# Editing a nanobody against ferrous iron transport protein A

The target was ferrous iron transport protein A from Bacillota, or possibly one domain of it.

Target sequence: MPGTKPIDEPNGARRLTELIVGQAGTVASLAQDRPGTRKKLAALGLLPGTRVRLLQRFPSYLIQAGRTQIVLDAELAREIWVRSD

Starting nanobody (VHH), numbered sequentially: QVQLVESGGGLVQPGGSLRLSCAASGSTFRVILMGWYRQAPGKQRELVAHITSNGNADYADSVKGRFTISRDNAKNTVYLQMNSLKPEDTAVYYCNEIRSDGATVVGYRGTIYESWGQGTQVTVSS

Co-folded model of the target and the binder:
């Protein structure tokens, strides 16, 4: 691909995988270069603006969105950028 | 419904120690996370420490090295040992528990059940 390289931390957002367990934030962006992955995350209820909290890293990533637990592997979790309040 | 019963708060001088306890009862759903949050007057509630069901603990930067979270599985109780207390630690401390009924299969969803204790006051006077 031409141009600048893809992954920078947008406006103080961090990858979900970089949060401390128990830490919450708001989804800033999702899978910007991977539309199929973005669609999959949206089907799970994850969109920009969604409030999330990291509950567990191992054996899989568990996140809380409202009253919902969502289970992700590391590949999916890495594609979620979260801005802490 | 889950009941969380907190104890151990109080008044202590700077440099002192307190041990908070939180006993949970009332549900058989899988425990994901237990922990402690605090709220000082005029501030938002903030994470202090928590511990996963398999014993992994994590801490806010402001308390690392001074506070220790632990659990007693037989008593369904989580503890927060607070050492080297500072006036900045003054707050109401709340116990929190997260349970889930969901499968752990990647790409699947479950329901989160979150419970909070009534809070216990910790005052570090200087």
């Amino acid at each position: 691909m031409p141009g600048t390289k893809p992954i920078d931390e947008p406006n103080g957002a961090r990858r979900l995988t970089e949060l401390i367990v128990g830490q919450a934030g708001t989804v800033a962006s999702l899978a910007q270069d991977r539309p199929g992955t973005r669609k999959k995350l949206a089907a799970l209820g994850l969109l920009p603006g969604t409030r999330v909290r990291l509950l567990q890293r191992f054996p899989s990533y568990l996140i809380q969105a409202g009253r919902t637990q969502i289970v992700l592997d590391a590949e999916l979790a890495r594609e979620i950028w979260v801005r802490s309040d | 419904q889950v009941q969380l019963v907190e104890s151990g708060g109080g008044l202590v001088q700077p440099g002192g120690s307190l041990r908070l306890s939180c006993a949970a009862s009332g549900s058989t759903f899988r425990v994901i996370l237990m922990g402690w949050y605090r709220q000082a007057p005029g501030k938002q509630r903030e994470l202090v420490a928590h511990i996963t069901s398999n014993g992994n603990a994590d801490y806010a930067d402001s308390v690392k090295g001074r506070f220790t979270i632990s659990r007693d599985n037989a008593k369904n109780t989580v503890y927060l040992q607070m050492n080297s207390l500072k006036p900045e630690d003054t707050a109401v401390y709340y116990c929190n528990e997260i349970r889930s009924d969901g499968a752990t299969v990647v790409g699947y969803r479950g329901t989160i059940y979150e419970s909070w204790g009534q809070g216990t006051q910790v005052t570090v006077s200087s």

All structures and binding outcomes here are computed predictions, with no experimental measurements behind them.

The site centred on the target strand T68 to L72. The binder's CDR3 ran alongside it, with G107 and Y108 pairing backbone to backbone with target V71, G110 with Q69, and I112 with neighbouring R67. CDR1 lay against target V21, L55 and L62. Each mutant was compared with the parent sequence, the best design up to that point.

## T111S

Binder T111, in CDR3, only grazed target R67 and Q69. Taken alone, T111S was predicted to bind about as tightly as the parent sequence. Serine kept those light contacts, suggesting that the lost methyl group contributed little. The edit was not retained.

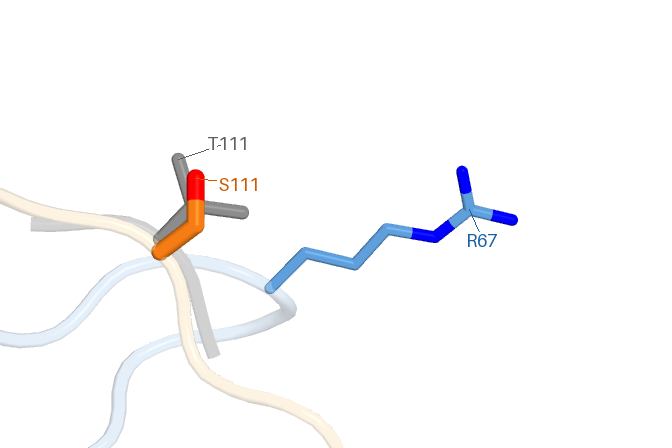
T111S beside target R67, with the old side chain gray, the new one orange and target residues blue. Throughout, dashed lines are the polar contacts of just the one model drawn; only those that persist from model to model count as bonds in the text.

## V105I

Binder V105, in CDR3, brushed target V71. The V105I mutant was predicted to keep its affinity. Isoleucine made equally marginal contact, so its extra carbon apparently found nothing to fill. The parent stayed.

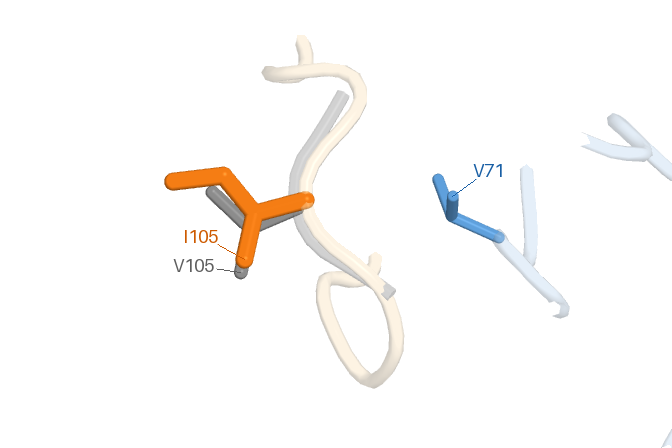
V105I beside target V71.

## G110L

Binder G110 shared a backbone hydrogen bond with target Q69. The call for G110L was that predicted binding went down. No reliable complex emerged, perhaps because the paired strands left little room for a side chain. Glycine stayed.

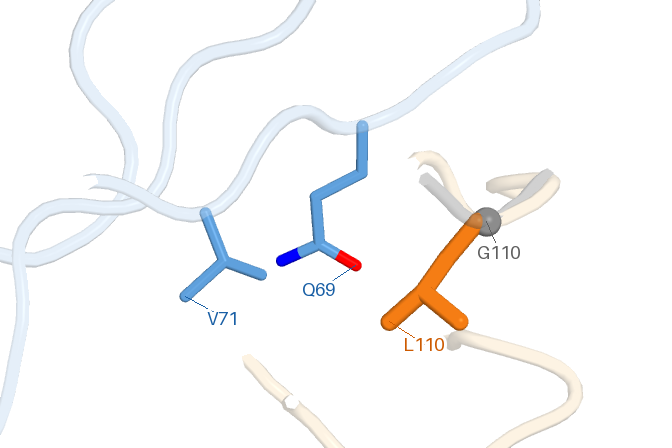
G110L with target Q69 and V71.

## G110N

The same glycine opposite target Q69 became polar asparagine. By itself, G110N was predicted to bind less tightly than the parent sequence. Its placement was also uncertain, and it was dropped. With both a greasy and a polar replacement faring worse, glycine's size or backbone freedom probably mattered.

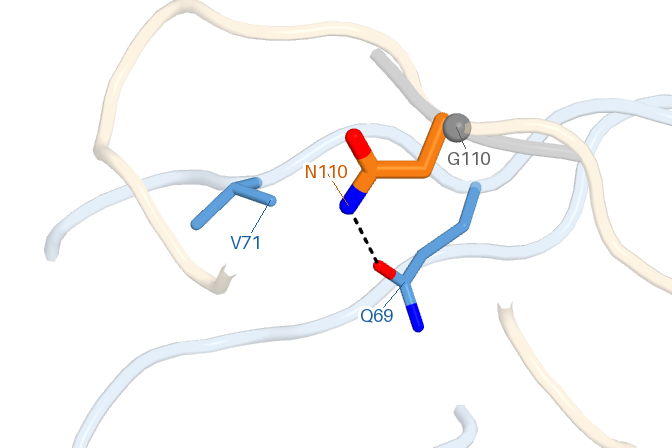
G110N with target Q69 and V71.

## L33Y + V106T + T111S

Binder L33, in CDR1, rested on target V21 and L55. V106 lay against L72 and D73, and T111 skimmed R67 and Q69. This mutant was expected to hold its affinity. Y33 added contact with target G22 and T106 kept valine's partners, while binder H50 lost G22 and R109 lost T68. Gains and losses may have cancelled, and the parent stayed.

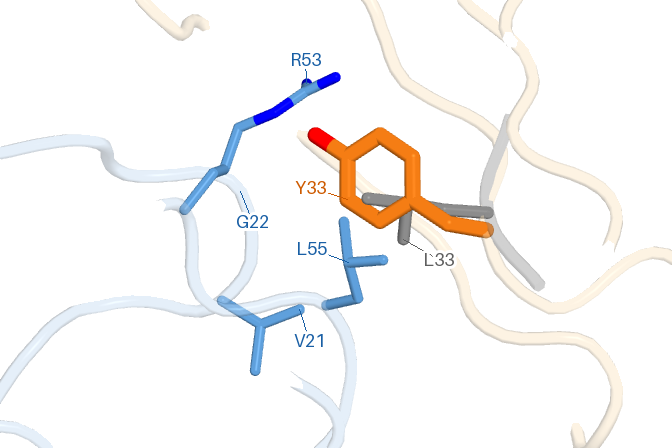
L33Y with target V21, G22, R53 and L55.

## Y108L + G110A + T111I

Binder Y108 and G110 paired with the backbone of target V71 and Q69, while T111 lightly touched R67 and Q69. Here, predicted binding fell. The mutant had no dependable pose and was discarded. Losing G110 was a plausible cause, though it was not isolated.

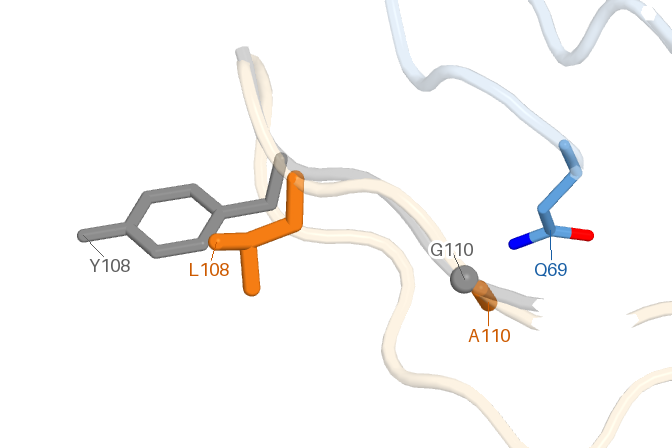
G110A and Y108L with target Q69.

## I112A

Binder I112, in CDR3, pressed against target L55, Q64, R67, T68 and Q69, and made a backbone hydrogen bond to R67. On its own, I112A was computed to bind far more tightly than the parent sequence.

Alanine gave up L55 and Q69 but kept the rest. Elsewhere, binder R30 gained a hydrogen bond to target Q56, and R99 a backbone hydrogen bond to Q69, while I32 left L62 and L33 left V21 and L55. Removing bulk probably let the binder settle differently against the strand. This mutant became the parent sequence.

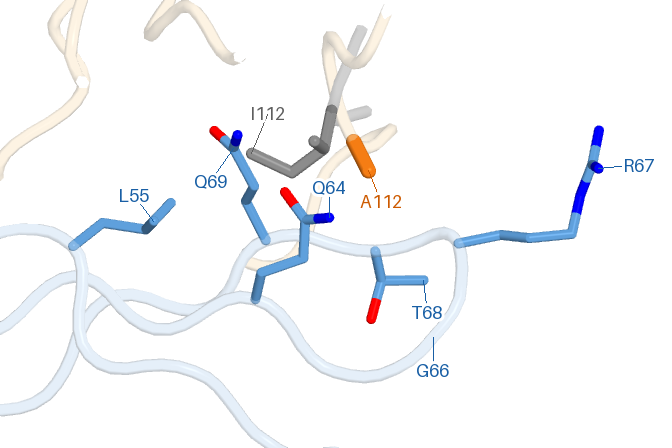
I112A with target L55, Q64 and G66 to Q69.

## L33Y

In the new parent, binder L33 sat against target G22. The L33Y mutant was predicted to lose much of its affinity and was dropped.

Tyrosine contacted target V21, G22 and L55, and binder Y37 and H50 gained hydrogen bonds to the target backbone. However, R30 lost Q56, I32 moved from L55 to L62, and H50 lost its packing against G22. Since Y33 had been tolerated in a mutant carrying I112, the ring may have specifically disturbed the fit that A112 allowed.

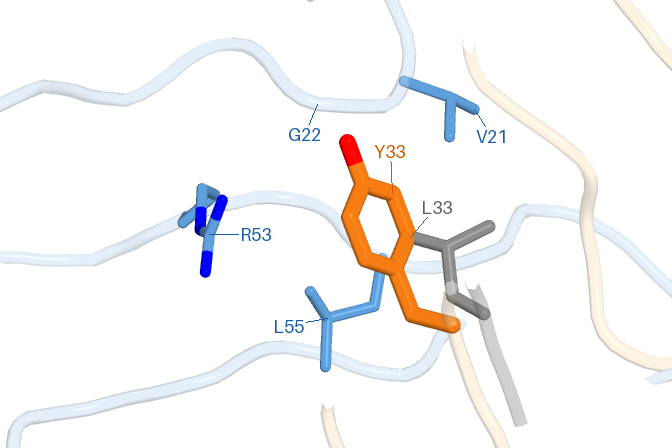
L33Y with target V21, G22, R53 and L55, the old binder overlaid on the new pose.

## L33Y + V105I + V106T

Binder L33 touched target G22, V105 grazed V71, and V106 rested on L72 and D73. The call was a steep drop in predicted binding. No trustworthy pose emerged, and the parent stayed. L33Y, already costly alone in this background, was the likeliest cause.

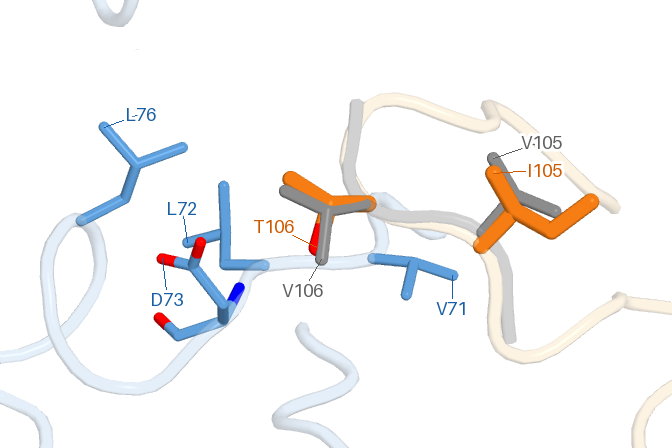
V106T and V105I with target V71, L72, D73 and L76.

## E114F

Binder E114, in CDR3, hydrogen-bonded to target Q64. Taken alone, E114F was expected to bind far less tightly than the parent sequence. It could not be placed reliably and was discarded. Phenylalanine cannot replace glutamate's hydrogen bond, and its ring probably suited this polar spot poorly.

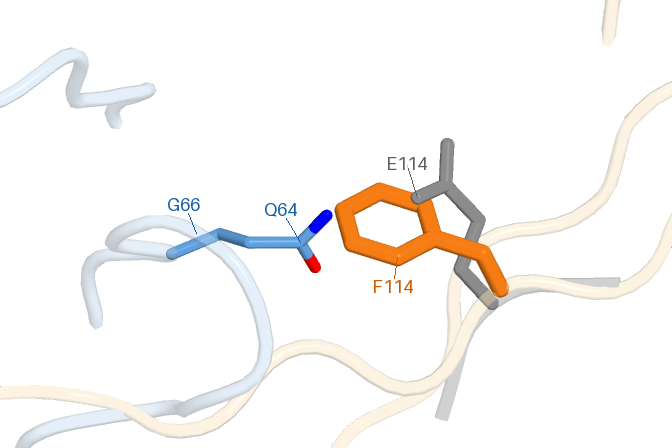
E114F overlaid on the parent's pose, with target Q64 and G66.

## S100N

Binder S100, in CDR3, lay at the fringe of target L62 and Q69. The S100N mutant lost considerable predicted affinity, gave no convincing complex and was dropped. Serine's faint contacts did not explain this, though a larger side chain may have upset the loop's shape.

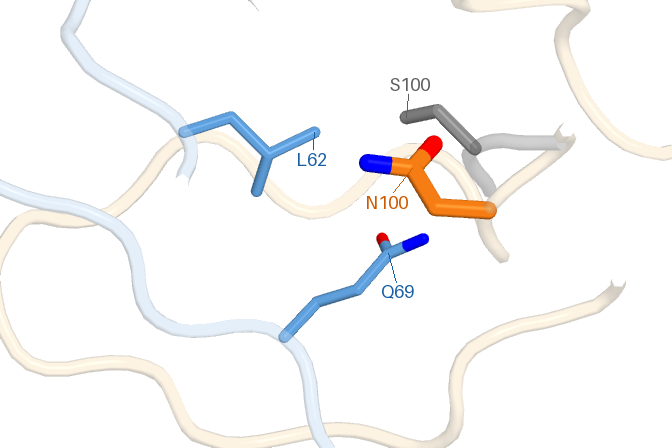
S100N with target L62 and Q69.

## R99F + A103V + V106T

Binder R99 made a backbone hydrogen bond to target Q69, A103 brushed V71, and V106 lay on L72 and D73. Predicted binding was sharply down. With no credible pose, the cause could not be assigned among these CDR3 edits, and none was kept.

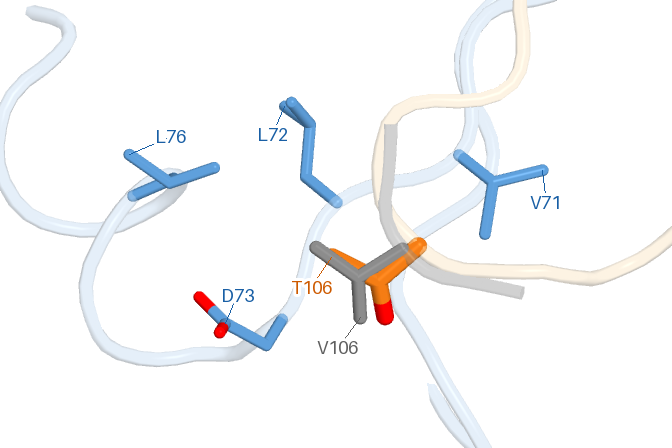
V106T with target V71, L72, D73 and L76.

## R30K + I32P + A112L

Binder R30 hydrogen-bonded to target Q56, I32 rested on L55, and A112 nestled against Q64, R67 and T68. This mutant was modelled as binding much more weakly than the parent sequence. Its pose was unresolved, and it was dropped. Leucine restored bulk at 112, but proline could also have distorted CDR1, or lysine missed Q56.

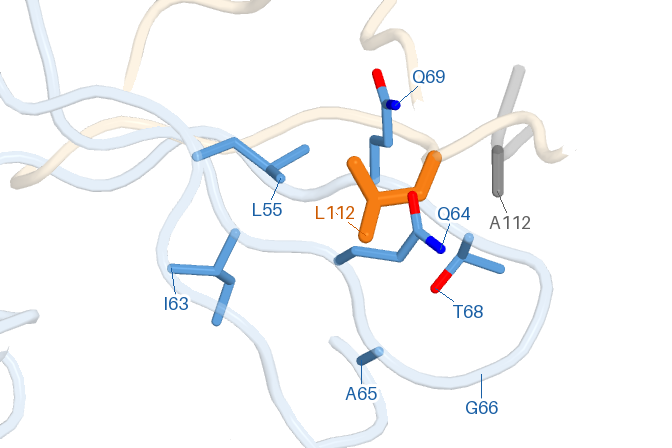
A112L overlaid on the parent's pose, with target L55, I63 to G66, T68 and Q69.

## Y108L

Binder Y108 both leaned on target V71 and paired with its backbone. The Y108L mutant was expected to lose a great deal of affinity. No reliable pose remained, and tyrosine stayed. Leucine offers the same backbone groups, so the aromatic side chain probably supported the pairing or the loop itself.

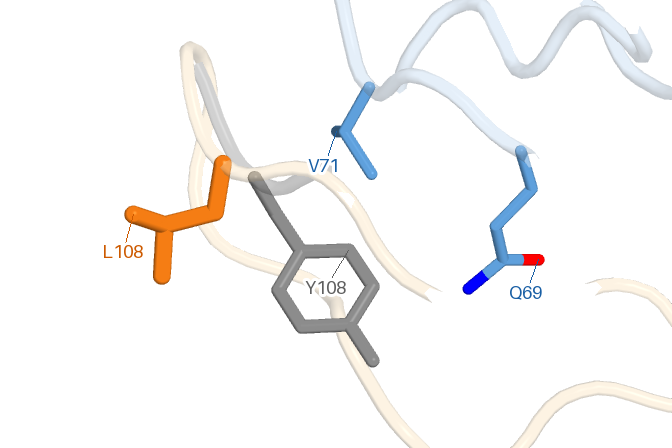
Y108L with target Q69 and V71.

## R99Y + G107E + T111N

Binder R99 and G107 made backbone hydrogen bonds to target Q69 and V71 respectively, while T111 skimmed R67 to Q69. The call was that predicted binding fell a long way. The complex was uncertain, and the parent stayed. Glutamate may have crowded the strand pairing, although no mutant tested it alone.

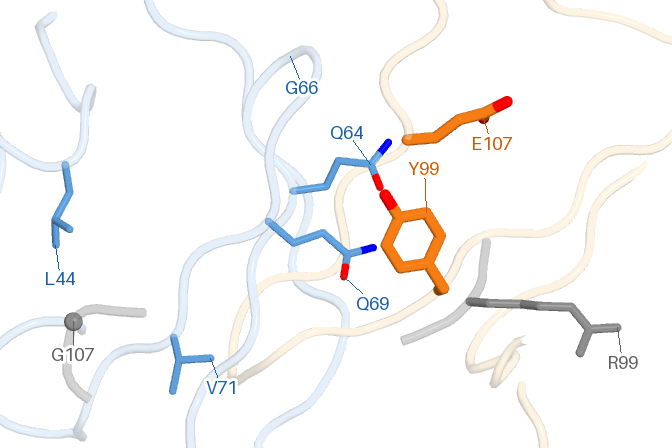
G107E and R99Y overlaid on the parent's pose, with target L44, Q64, G66, Q69 and V71.

## I32L + R99S + R109Y

Binder I32 touched target L55, and R99 bonded to Q69. R109 lay against helix residue L44 and hydrogen-bonded to its backbone. Together, these edits left predicted binding far weaker than in the parent sequence. The mutant could not be positioned dependably and was discarded. Losing either arginine could have contributed.

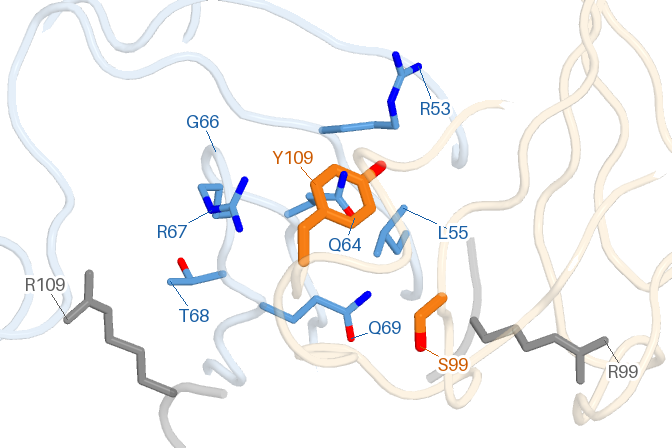
R109Y and R99S overlaid on the parent's pose, with target R53, L55, Q64 and G66 to Q69.

## I98D + R99S + T111S

Binder I98, in CDR3, covered target L55, R99 bonded to Q69, and T111 grazed R67 to Q69. This mutant was predicted to lose substantial affinity. It lacked a credible pose and was dropped. Charged aspartate against leucine was a plausible mismatch, though R99S confounded that reading.

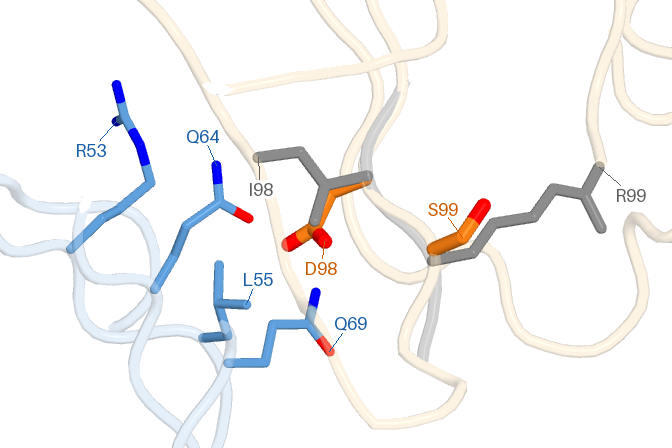
I98D and R99S overlaid on the parent's pose, with target R53, L55, Q64 and Q69.

## I32V + V106T + T111S

Binder I32 rested on target L55, V106 on L72 and D73, and T111 lightly on R67 to Q69. Here, predicted binding went up, and this mutant became the parent sequence.

V32 and S111 kept their predecessors' contacts, while A112 lost target Q64. T106, shaped like valine but bearing a hydroxyl, held its packing and added a hydrogen bond to the D73 backbone. That bond may have helped, but V106T had also appeared in mutants predicted to be unchanged or weaker, so no single edit earned the credit.

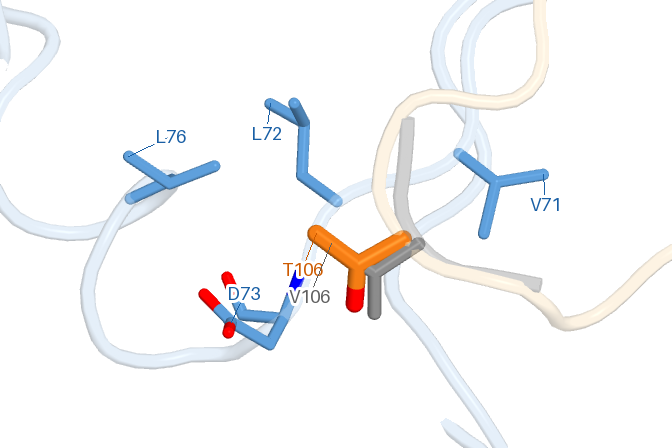
V106T with target V71, L72, D73 and L76.

## T106K + G110S + Y113Q

Binder T106 contacted target L72 and bonded to D73, G110 paired with Q69, and Y113 brushed Q69. This mutant was predicted to bind far less tightly than the parent sequence. No dependable pose emerged, and it was discarded. Lysine may have fitted threonine's place poorly, and serine again put a side chain at 110.

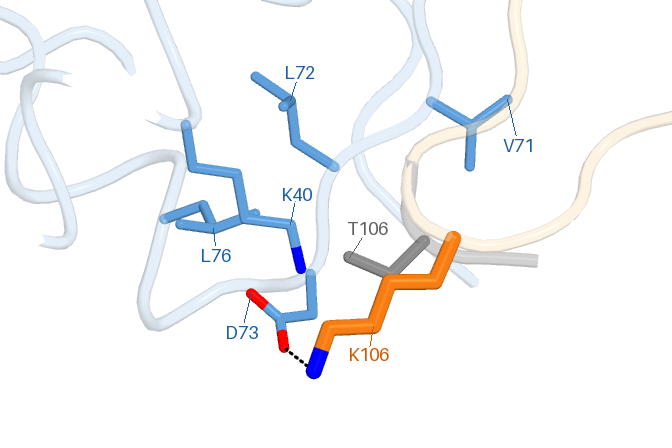
T106K with target K40, V71, L72, D73 and L76.

## The final design and the target's preferences

The best design carried I32V + V106T + T111S + I112A. It was predicted to bind far better than the start, with a moderately confident interface.

Final sequence: QVQLVESGGGLVQPGGSLRLSCAASGSTFRVVLMGWYRQAPGKQRELVAHITSNGNADYADSVKGRFTISRDNAKNTVYLQMNSLKPEDTAVYYCNEIRSDGATVTGYRGSAYESWGQGTQVTVSS

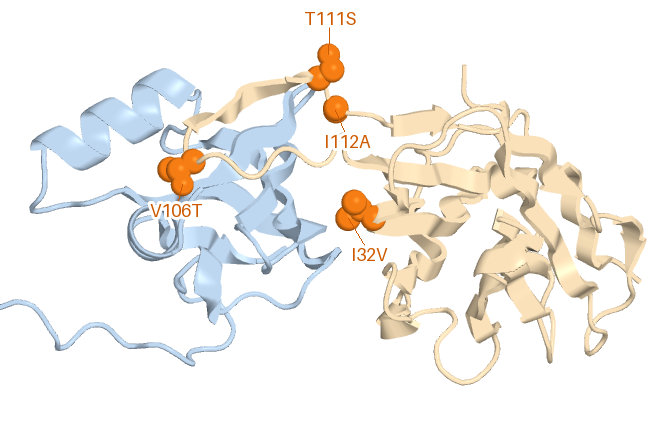
The final complex, target pale blue and binder pale orange, with side chains that differ from the start as orange spheres.

The predictions favored a CDR3 that pairs its backbone with target R67, Q69 and V71, using glycine at binder 110, tyrosine at 108 and probably glycine at 107. The clearest gain came from a small side chain, alanine, at 112.

Around that strand, the favored design placed aliphatic V32 and I98 on target L55 and threonine at 106 beside L72 and D73. It kept R30 at target Q56, R99 at Q69 and R109 at L44, though these positions were only edited in combinations. Conservative edits at 105 and 111 made little difference alone.

The predictions argued against bulk at 110 and 112, leucine at 108, asparagine at 100, phenylalanine for E114, and tyrosine at 33 once A112 was present. They favored a close backbone fit over simply adding side-chain contact.